# Nanobody design against a cupin from Acetobacteraceae

Target, the cupin: MTSKTTATHHTVIDRAELRVTEWRLEPAAATGHHRHDFDYLVVPLTTGVLRAVAANGTTETPLTPGKPYFRKAGVEHDVINAGAAPLAFLEIELKDRPG

Starting nanobody, numbered sequentially rather than by an antibody scheme: QVQLVESGGGLVQPGGRLRLSCAASGFSVRTYSMQWYRQSPGTERELVAAILAFLDFTDYGDSVKGRFTISRDNAKTTVYLEMNSLKPEDTATYYCSAHVGGKDYWGRGTQVTVSS

Predicted starting complex, target first:
Amino acid sequence: MTSKTTATHHTVIDRAELRVTEWRLEPAAATGHHRHDFDYLVVPLTTGVLRAVAANGTTETPLTPGKPYFRKAGVEHDVINAGAAPLAFLEIELKDRPG
Amino acid sequence: QVQLVESGGGLVQPGGRLRLSCAASGFSVRTYSMQWYRQSPGTERELVAAILAFLDFTDYGDSVKGRFTISRDNAKTTVYLEMNSLKPEDTATYYCSAHVGGKDYWGRGTQVTVSS
Repeated sequence: MTSKTTATHHTVIDRAELRVTEWRLEPAAATGHHRHDFDYLVVPLTTGVLRAVAANGTTETPLTPGKPYFRKAGVEHDVINAGAAPLAFLEIELKDRPG
Repeated sequence: QVQLVESGGGLVQPGGRLRLSCAASGFSVRTYSMQWYRQSPGTERELVAAILAFLDFTDYGDSVKGRFTISRDNAKTTVYLEMNSLKPEDTATYYCSAHVGGKDYWGRGTQVTVSS
């Protein structure tokens, strides 16, 4: 039998202004529980469905290449590939937000 | 098995040009982000250029911006670093790199020497 597979990730760009991390999830793989310290964009690289499990409930977000989306800092969840195919996206964290 | 092989290094005069190649096998250069690093003796590896998976978005180290260009040819499974206006400070071993299956992979490097 296999245990739950952990998502893989790799920081490609890490500058004072932003950090770009490439995430890859096999079916049913999960990021593990985490909290986002920065506002961030998700840029889908493949088609799929992410399931976010948080204290206040579970949501699913479709990933479609060409349809990025934005999330605010403070989101705390575990994110799982709810689809049947391997999935990839870029996470672009916005570190320095001048006023 | 993931493998990266750099080539194209050599000795060149200041102001010269070189194109480095990184032949990749065991994964798709289209679907994984690719990076070039360099290292001189006594220094840490520094990021030279990056190109994001699926995208033509690139980023460069400040010291090479405007002079170096990263690109890829998906059909040849190869990533390039076009280096123009070379300076003695660019002398280093150049490595291409990818992160595949949770592991960092590096080639063995190609030497670039810029000298009179």

Every structure and binding effect described here is computed, not measured.

1. The starting design is the first incumbent, or best design so far. Its Y32, in CDR1, rests against target R24. How does binding shift, if at all, with Y32L? Prediction: it shifts sharply downward, and the design has no reliable bound position. A flat ring can lie along an arginine side chain, and branched leucine may be a poor substitute.

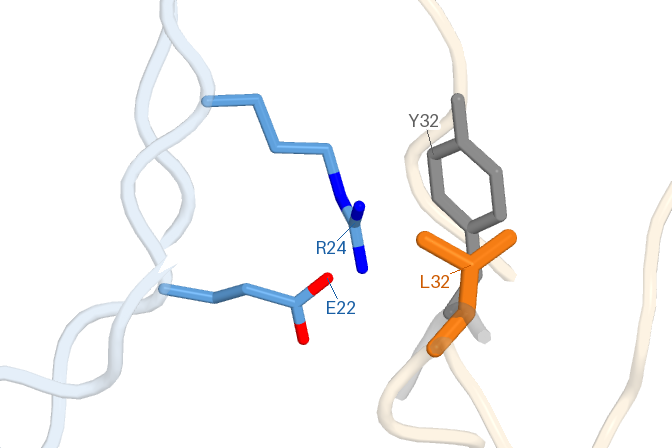
Y32L is shown with the old side chain in gray, the new one in orange, and target E22 and R24 in blue. Each close-up shows one of several predicted models, with close polar atoms joined by dashes; the discussion ignores those that don't recur across predictions.

2. Y32H/G101N changes the same ring beside target R24, along with a CDR3 glycine that has no lasting contact. Keep, cut, or indifferent? Prediction: cut; binding worsens. H32 still lies against target R24 and N101 finds no steady partner, while binder Q35 loses its hydrogen bond to the backbone of target V12. That loss may contribute, but either replacement could be responsible.

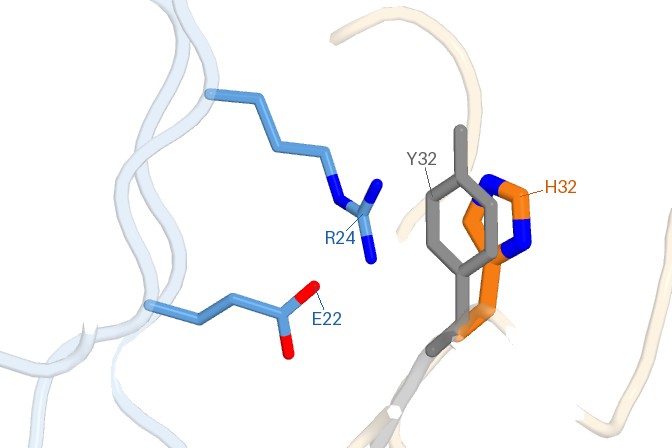
Y32H is shown beside target E22 and R24.

3. Y32H/H99F alters both the binder's contact with target R24 and the CDR3 histidine that leans on target H10. Does this design bind more tightly or more loosely than the incumbent? Prediction: far more loosely. It cannot be placed on the target with confidence, so no contacts explain the result. Keeping a ring at both positions is apparently not enough.

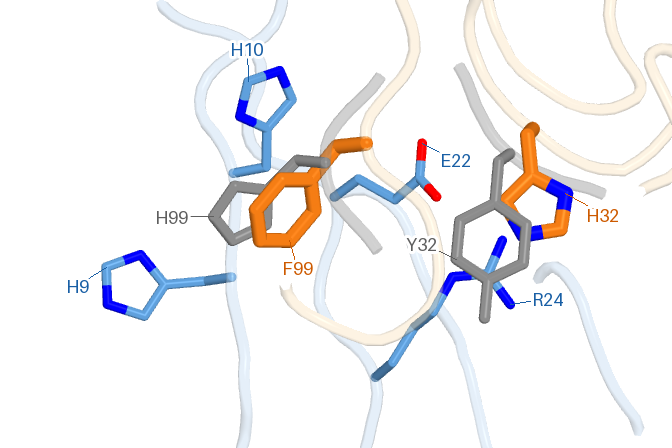
Y32H/H99F appears with target H9, H10, E22 and R24.

4. T31Y/Y32H/H99F adds to that pair a replacement of CDR1's T31, whose backbone hydrogen-bonds to target R24. What does it do to the strength of the complex? Prediction: it strengthens it, and this design becomes the incumbent. Y31 keeps the backbone bond, H32 both touches and hydrogen-bonds to target R24, and F99 spreads across target T8, H9, H10, E22 and R24. Binder A53, F54 and D59 gain packing against target L45, G66 and R15 respectively, though binder Q35 lets go of target V12. Only T31Y separates this design from design 3, so it makes the difference in this background. Its unchanged contact does not explain why; perhaps tyrosine helps the loop settle.

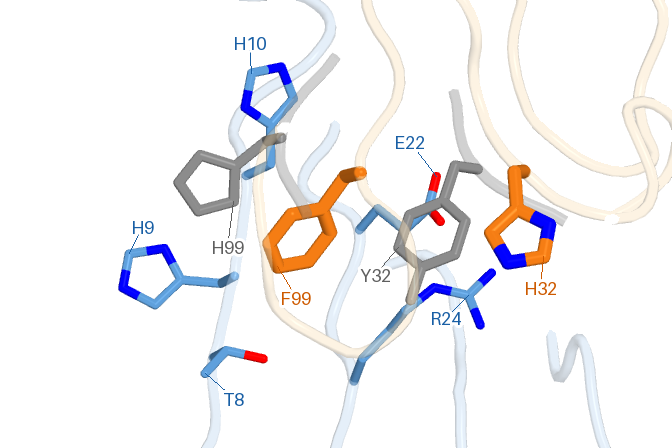
Y32H and H99F are drawn among target T8, H9, H10, E22 and R24.

5. L52D/F99L replaces the CDR2 leucine nestled against target V12, I13, V20 and L90, and the phenylalanine covering the area around target H10. Could it give the binder a tighter hold? Prediction: no, a much looser one, with no dependable bound arrangement. Burying aspartate among hydrophobic side chains is probably costly, and leucine may cover less surface than the ring, but the two effects cannot be separated.

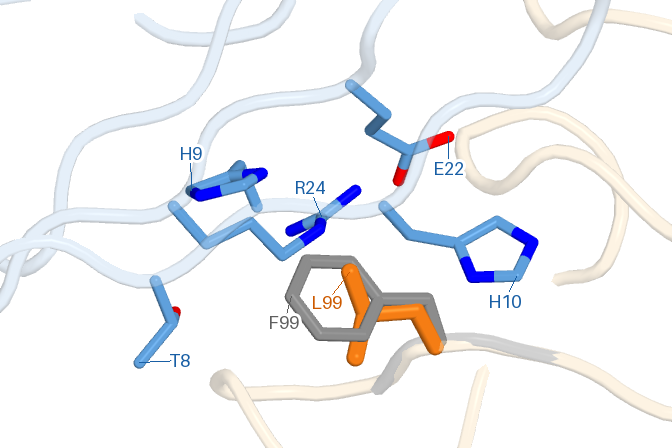
F99L is overlaid on the earlier design's pose, near target T8, H9, H10, E22 and R24.

6. Binder Q35 in CDR1 and D104 in CDR3 hydrogen-bond to target H10, while D59 in CDR2 touches target I13 and forms a salt bridge with target R15. How does binding shift with Q35Y/D59Y/D104Q? Prediction: steeply downward, and no convincing complex emerges. Tyrosine cannot supply the salt bridge, and the added rings may crowd sites that hold smaller polar groups.

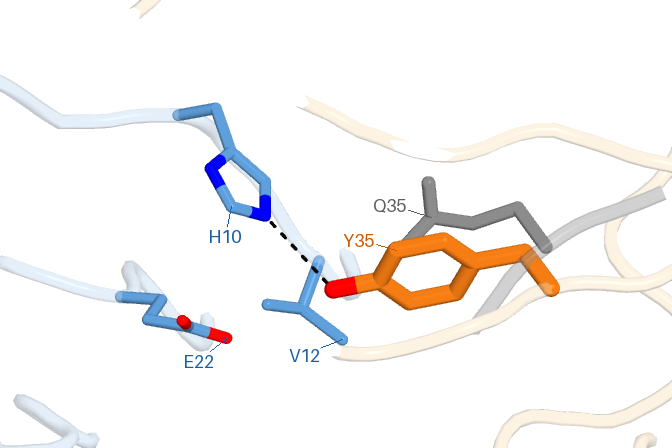
Q35Y is shown with target H10, V12 and E22.

7. F99Q puts a polar amide in place of the CDR3 ring that spans target T8, H9, H10, E22 and R24. What is the call: keep, cut, or indifferent? Prediction: cut; binding worsens greatly. Q99 touches and hydrogen-bonds to target H10 but gives up the rest of the patch, and binder D104 loses its own bond to that histidine. Broad coverage by a ring seems to be worth more here than a new hydrogen bond.

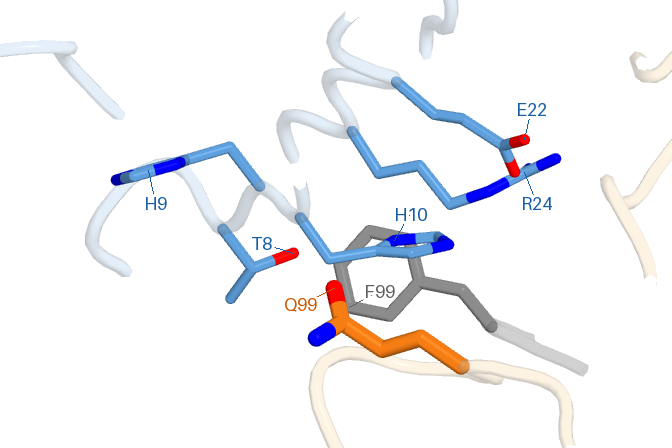
F99Q appears against target T8, H9, H10, E22 and R24.

8. In CDR1, S33 sits against target V12 and hydrogen-bonds to target E22, and Q35 bonds to target H10. In CDR2, A50 just grazes target V12. Does S33N/Q35N/A50Y bind more tightly or more loosely than the incumbent? Prediction: much more loosely, without a settled position on the target. Larger residues at 33 and 50 may not fit around target V12, and the shorter N35 may fall short of its partner.

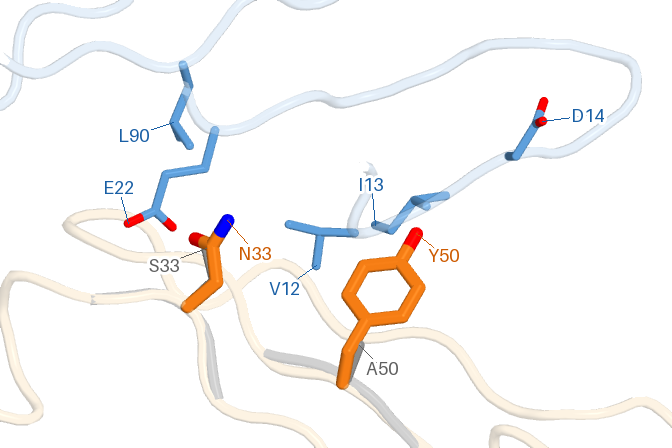
S33N and A50Y are laid onto the earlier pose, with target V12, I13, D14, E22 and L90.

9. L52S/G102A changes the leucine on target V12, I13, V20 and L90, and a CDR3 glycine that brushes target T8 and R24. What happens to the strength of the complex? Prediction: it weakens severely, and the binder's placement becomes uncertain. Small, polar serine probably leaves the hydrophobic patch poorly covered, although losing glycine's flexibility could also matter.

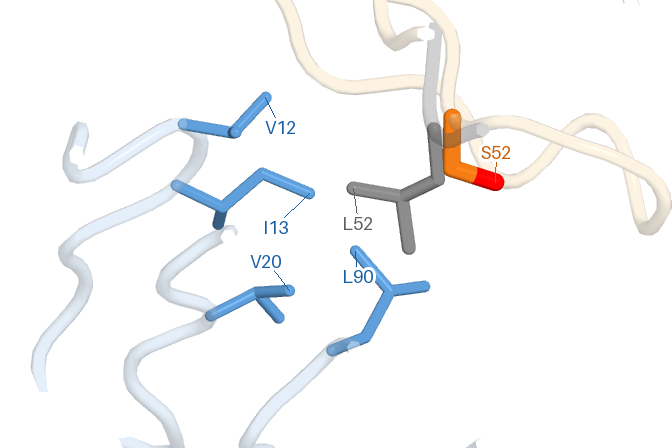
L52S is superimposed on the earlier pose, beside target V12, I13, V20 and L90.

10. G101R/D104T lies within CDR3, where G101 only skims target R24 and D104 hydrogen-bonds to target H10. Could it tighten the binder's hold? Prediction: yes, a tighter hold, and both replacements pass into the new incumbent. R101 still makes only glancing contact with target R24, and T104 has no steady partner. Binder L55 gains contact with target V43, while binder F99 loses target E22. These changes do not clearly explain the gain, but the hydrogen bond from position 104 appears dispensable.

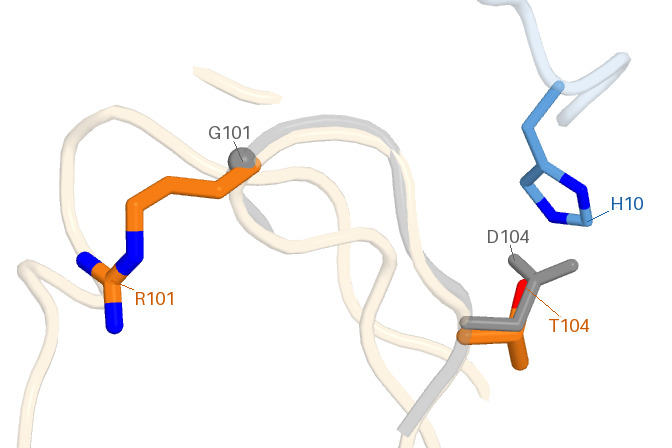
G101R/D104T is shown with target H10.

11. Binder Y31 bonds through its backbone to target R24, S33 engages target V12 and E22, and L52 covers the hydrophobic patch around target V20. Which way does binding shift with Y31S/S33L/L52I? Prediction: far downward, with no trustworthy bound structure. The design drops the tyrosine that helps in design 4, trades a small hydrogen-bonding group for bulk at 33, and moves the side-chain branch at 52. Any of these could be the cause.

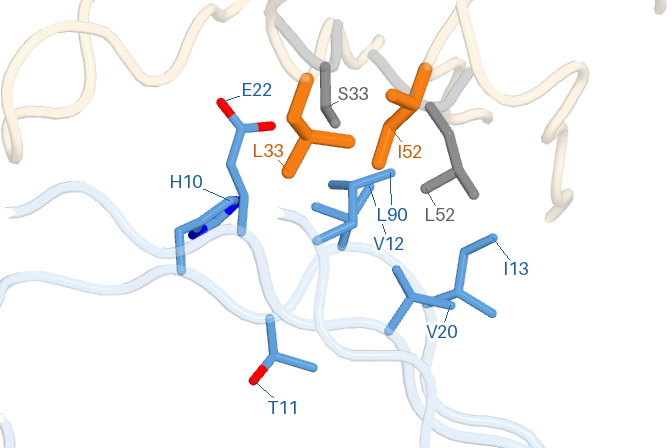
S33L and L52I are mapped onto the earlier pose, among target residues including V12, I13, V20, E22 and L90.

12. S33Y/L55V/F57W replaces the serine bonded to target E22 and two CDR2 residues: L55, against target V43 and L90, and F57, against target I13. Keep, cut, or indifferent? Prediction: cut; binding is far worse, and no clear docking geometry remains. Tyrosine may be too large for the serine's site, while the shorter valine and wider tryptophan could disturb the hydrophobic fit.

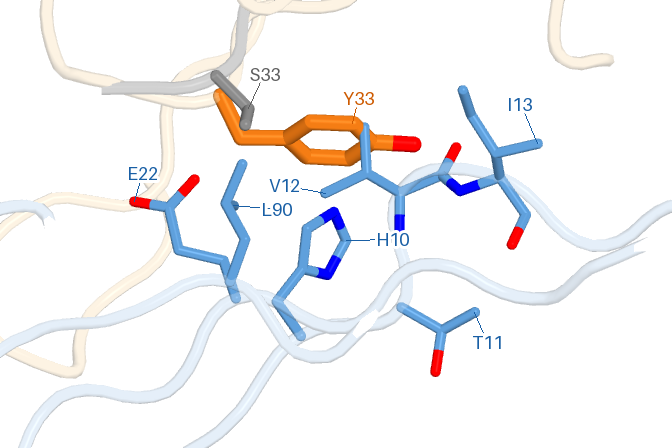
S33Y is placed on the earlier pose, near target residues including H10, V12 and E22.

13. D59I/F99E changes the aspartate paired with target R15 and the ring lying over target T8, H9, H10 and R24. Is binding tighter or looser than the incumbent's? Prediction: far looser, and the complex cannot be modelled reliably. Isoleucine cannot form the salt bridge, and glutamate, like glutamine in design 7, probably fails to replace the ring's broad packing.

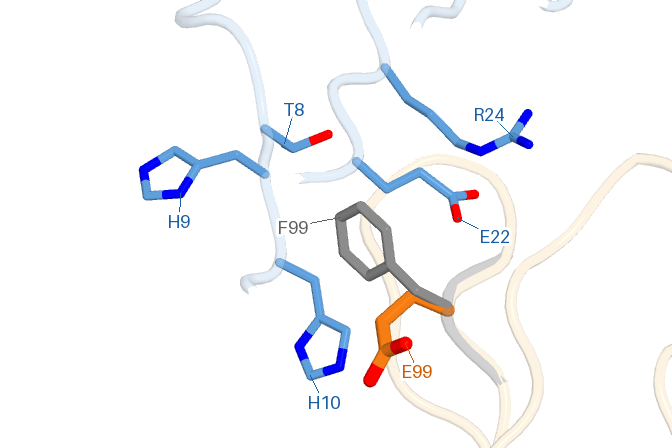
F99E is overlaid on the earlier pose, with target T8, H9, H10, E22 and R24.

14. Binder H32 hydrogen-bonds to target R24, T58 in CDR2 has no regular partner, and D59 pairs with target R15. What does H32W/T58E/D59K do to the strength of the complex? Prediction: it weakens it greatly, leaving the binding mode unresolved. Lysine would put a positive charge beside the target's arginine, a plausible source of repulsion, and tryptophan may be too bulky to reproduce the histidine's bond.

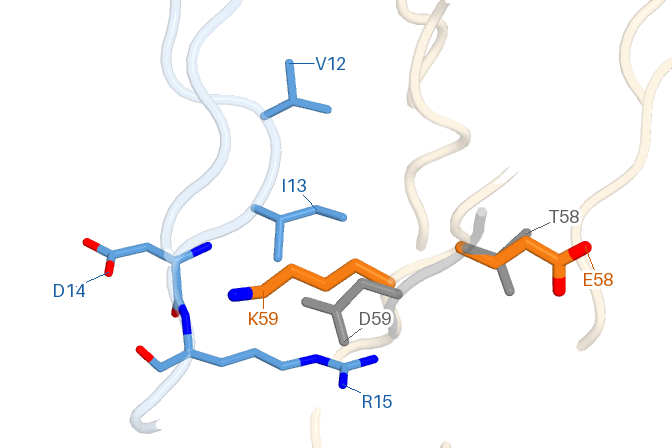
T58E and D59K are set on the earlier pose, beside target V12, I13, D14 and R15.

15. F54D replaces a CDR2 phenylalanine that rests on target L45 and G66, both in loops. Could it give a tighter hold? Prediction: no, a much looser hold, with no well-defined fit to the target. As the only replacement, it accounts for the loss, probably because a short, charged side chain makes a poor neighbor for the target's leucine.

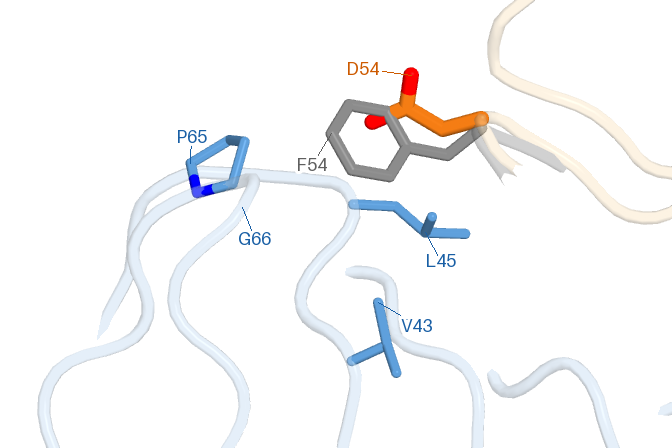
F54D is laid onto the earlier pose, with target V43, L45, P65 and G66.

16. F54L exchanges the same ring, on target L45 and G66, for an aliphatic side chain. How does binding shift, if at all? Prediction: upward, and this design becomes the incumbent. L54 keeps the contact with target L45 but not with target G66. Together with design 15, this suggests that the site needs hydrophobic character but not a ring. Leucine may fit more comfortably, though the contacts alone do not show why it does better.

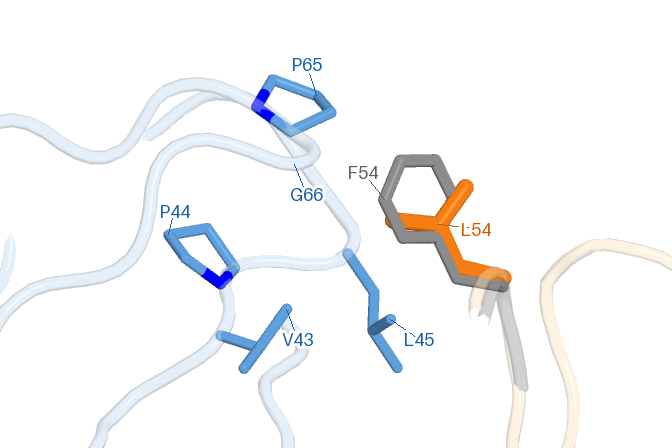
F54L appears beside target V43, P44, L45, P65 and G66.

17. Y31D/L52D/D59E changes the tyrosine whose backbone bonds to target R24, the leucine on target V12, I13, V20 and L90, and the aspartate paired with target R15. Keep, cut, or indifferent? Prediction: cut; binding falls sharply, and no credible bound position is found. As in design 5, a charge on the hydrophobic patch is a likely cause, but removing Y31 or lengthening the acid at 59 may add to it.

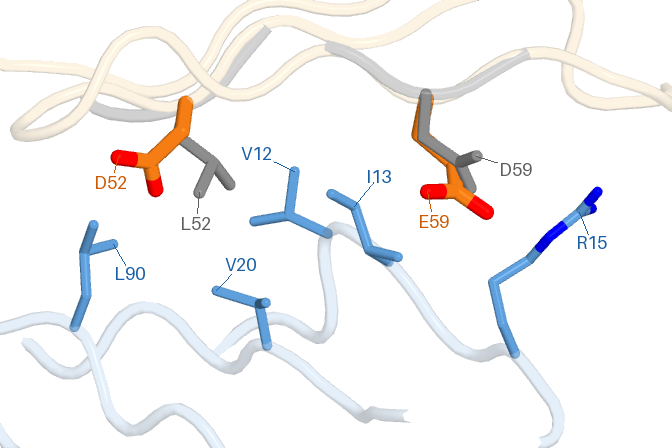
L52D and D59E are superimposed on the earlier pose, with target V12, I13, R15, V20 and L90.

The best design overall is design 16, which carries T31Y/Y32H/F54L/H99F/G101R/D104T. It is predicted to bind far better than the starting nanobody, and its interface is modelled with confidence.

Final sequence: QVQLVESGGGLVQPGGRLRLSCAASGFSVRYHSMQWYRQSPGTERELVAAILALLDFTDYGDSVKGRFTISRDNAKTTVYLEMNSLKPEDTATYYCSAFVRGKTYWGRGTQVTVSS

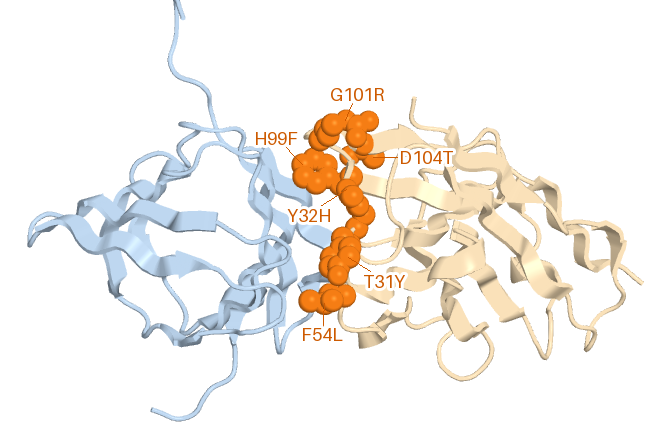
The whole final complex is shown with the target in pale blue, the binder in pale orange, and side chains that differ from the start as orange spheres.

Against this target, the predictions favor a hydrophobic face on CDR2. Binder L52 covers target V12, I13, V20 and L90; binder A53 and L54 meet target L45; binder L55 reaches target V43 and L90; and binder F57 lies on target I13. At position 54, leucine is preferred to phenylalanine, and both are strongly preferred to aspartate. In CDR3, the predictions favor phenylalanine at 99, spread over target T8, H9, H10 and R24. The pair R101/T104 is also favored, despite making little direct contact.

The favored polar contacts come from a small S33 bonded to target E22, Q35 bonded to target H10 and the backbone of target V12, and an acidic D59 paired with target R15. Binder Y31 and H32 engage target R24 and are best kept together with F99, since Y32H/H99F is predicted to help only when T31Y accompanies it.

The predictions argue against aspartate at 54, glutamine at 99 and leucine at 32, each tested alone. They also disfavor polar residues at 52, larger residues at 33 and loss of the acid at 59, though less certainly, because those replacements always come with others.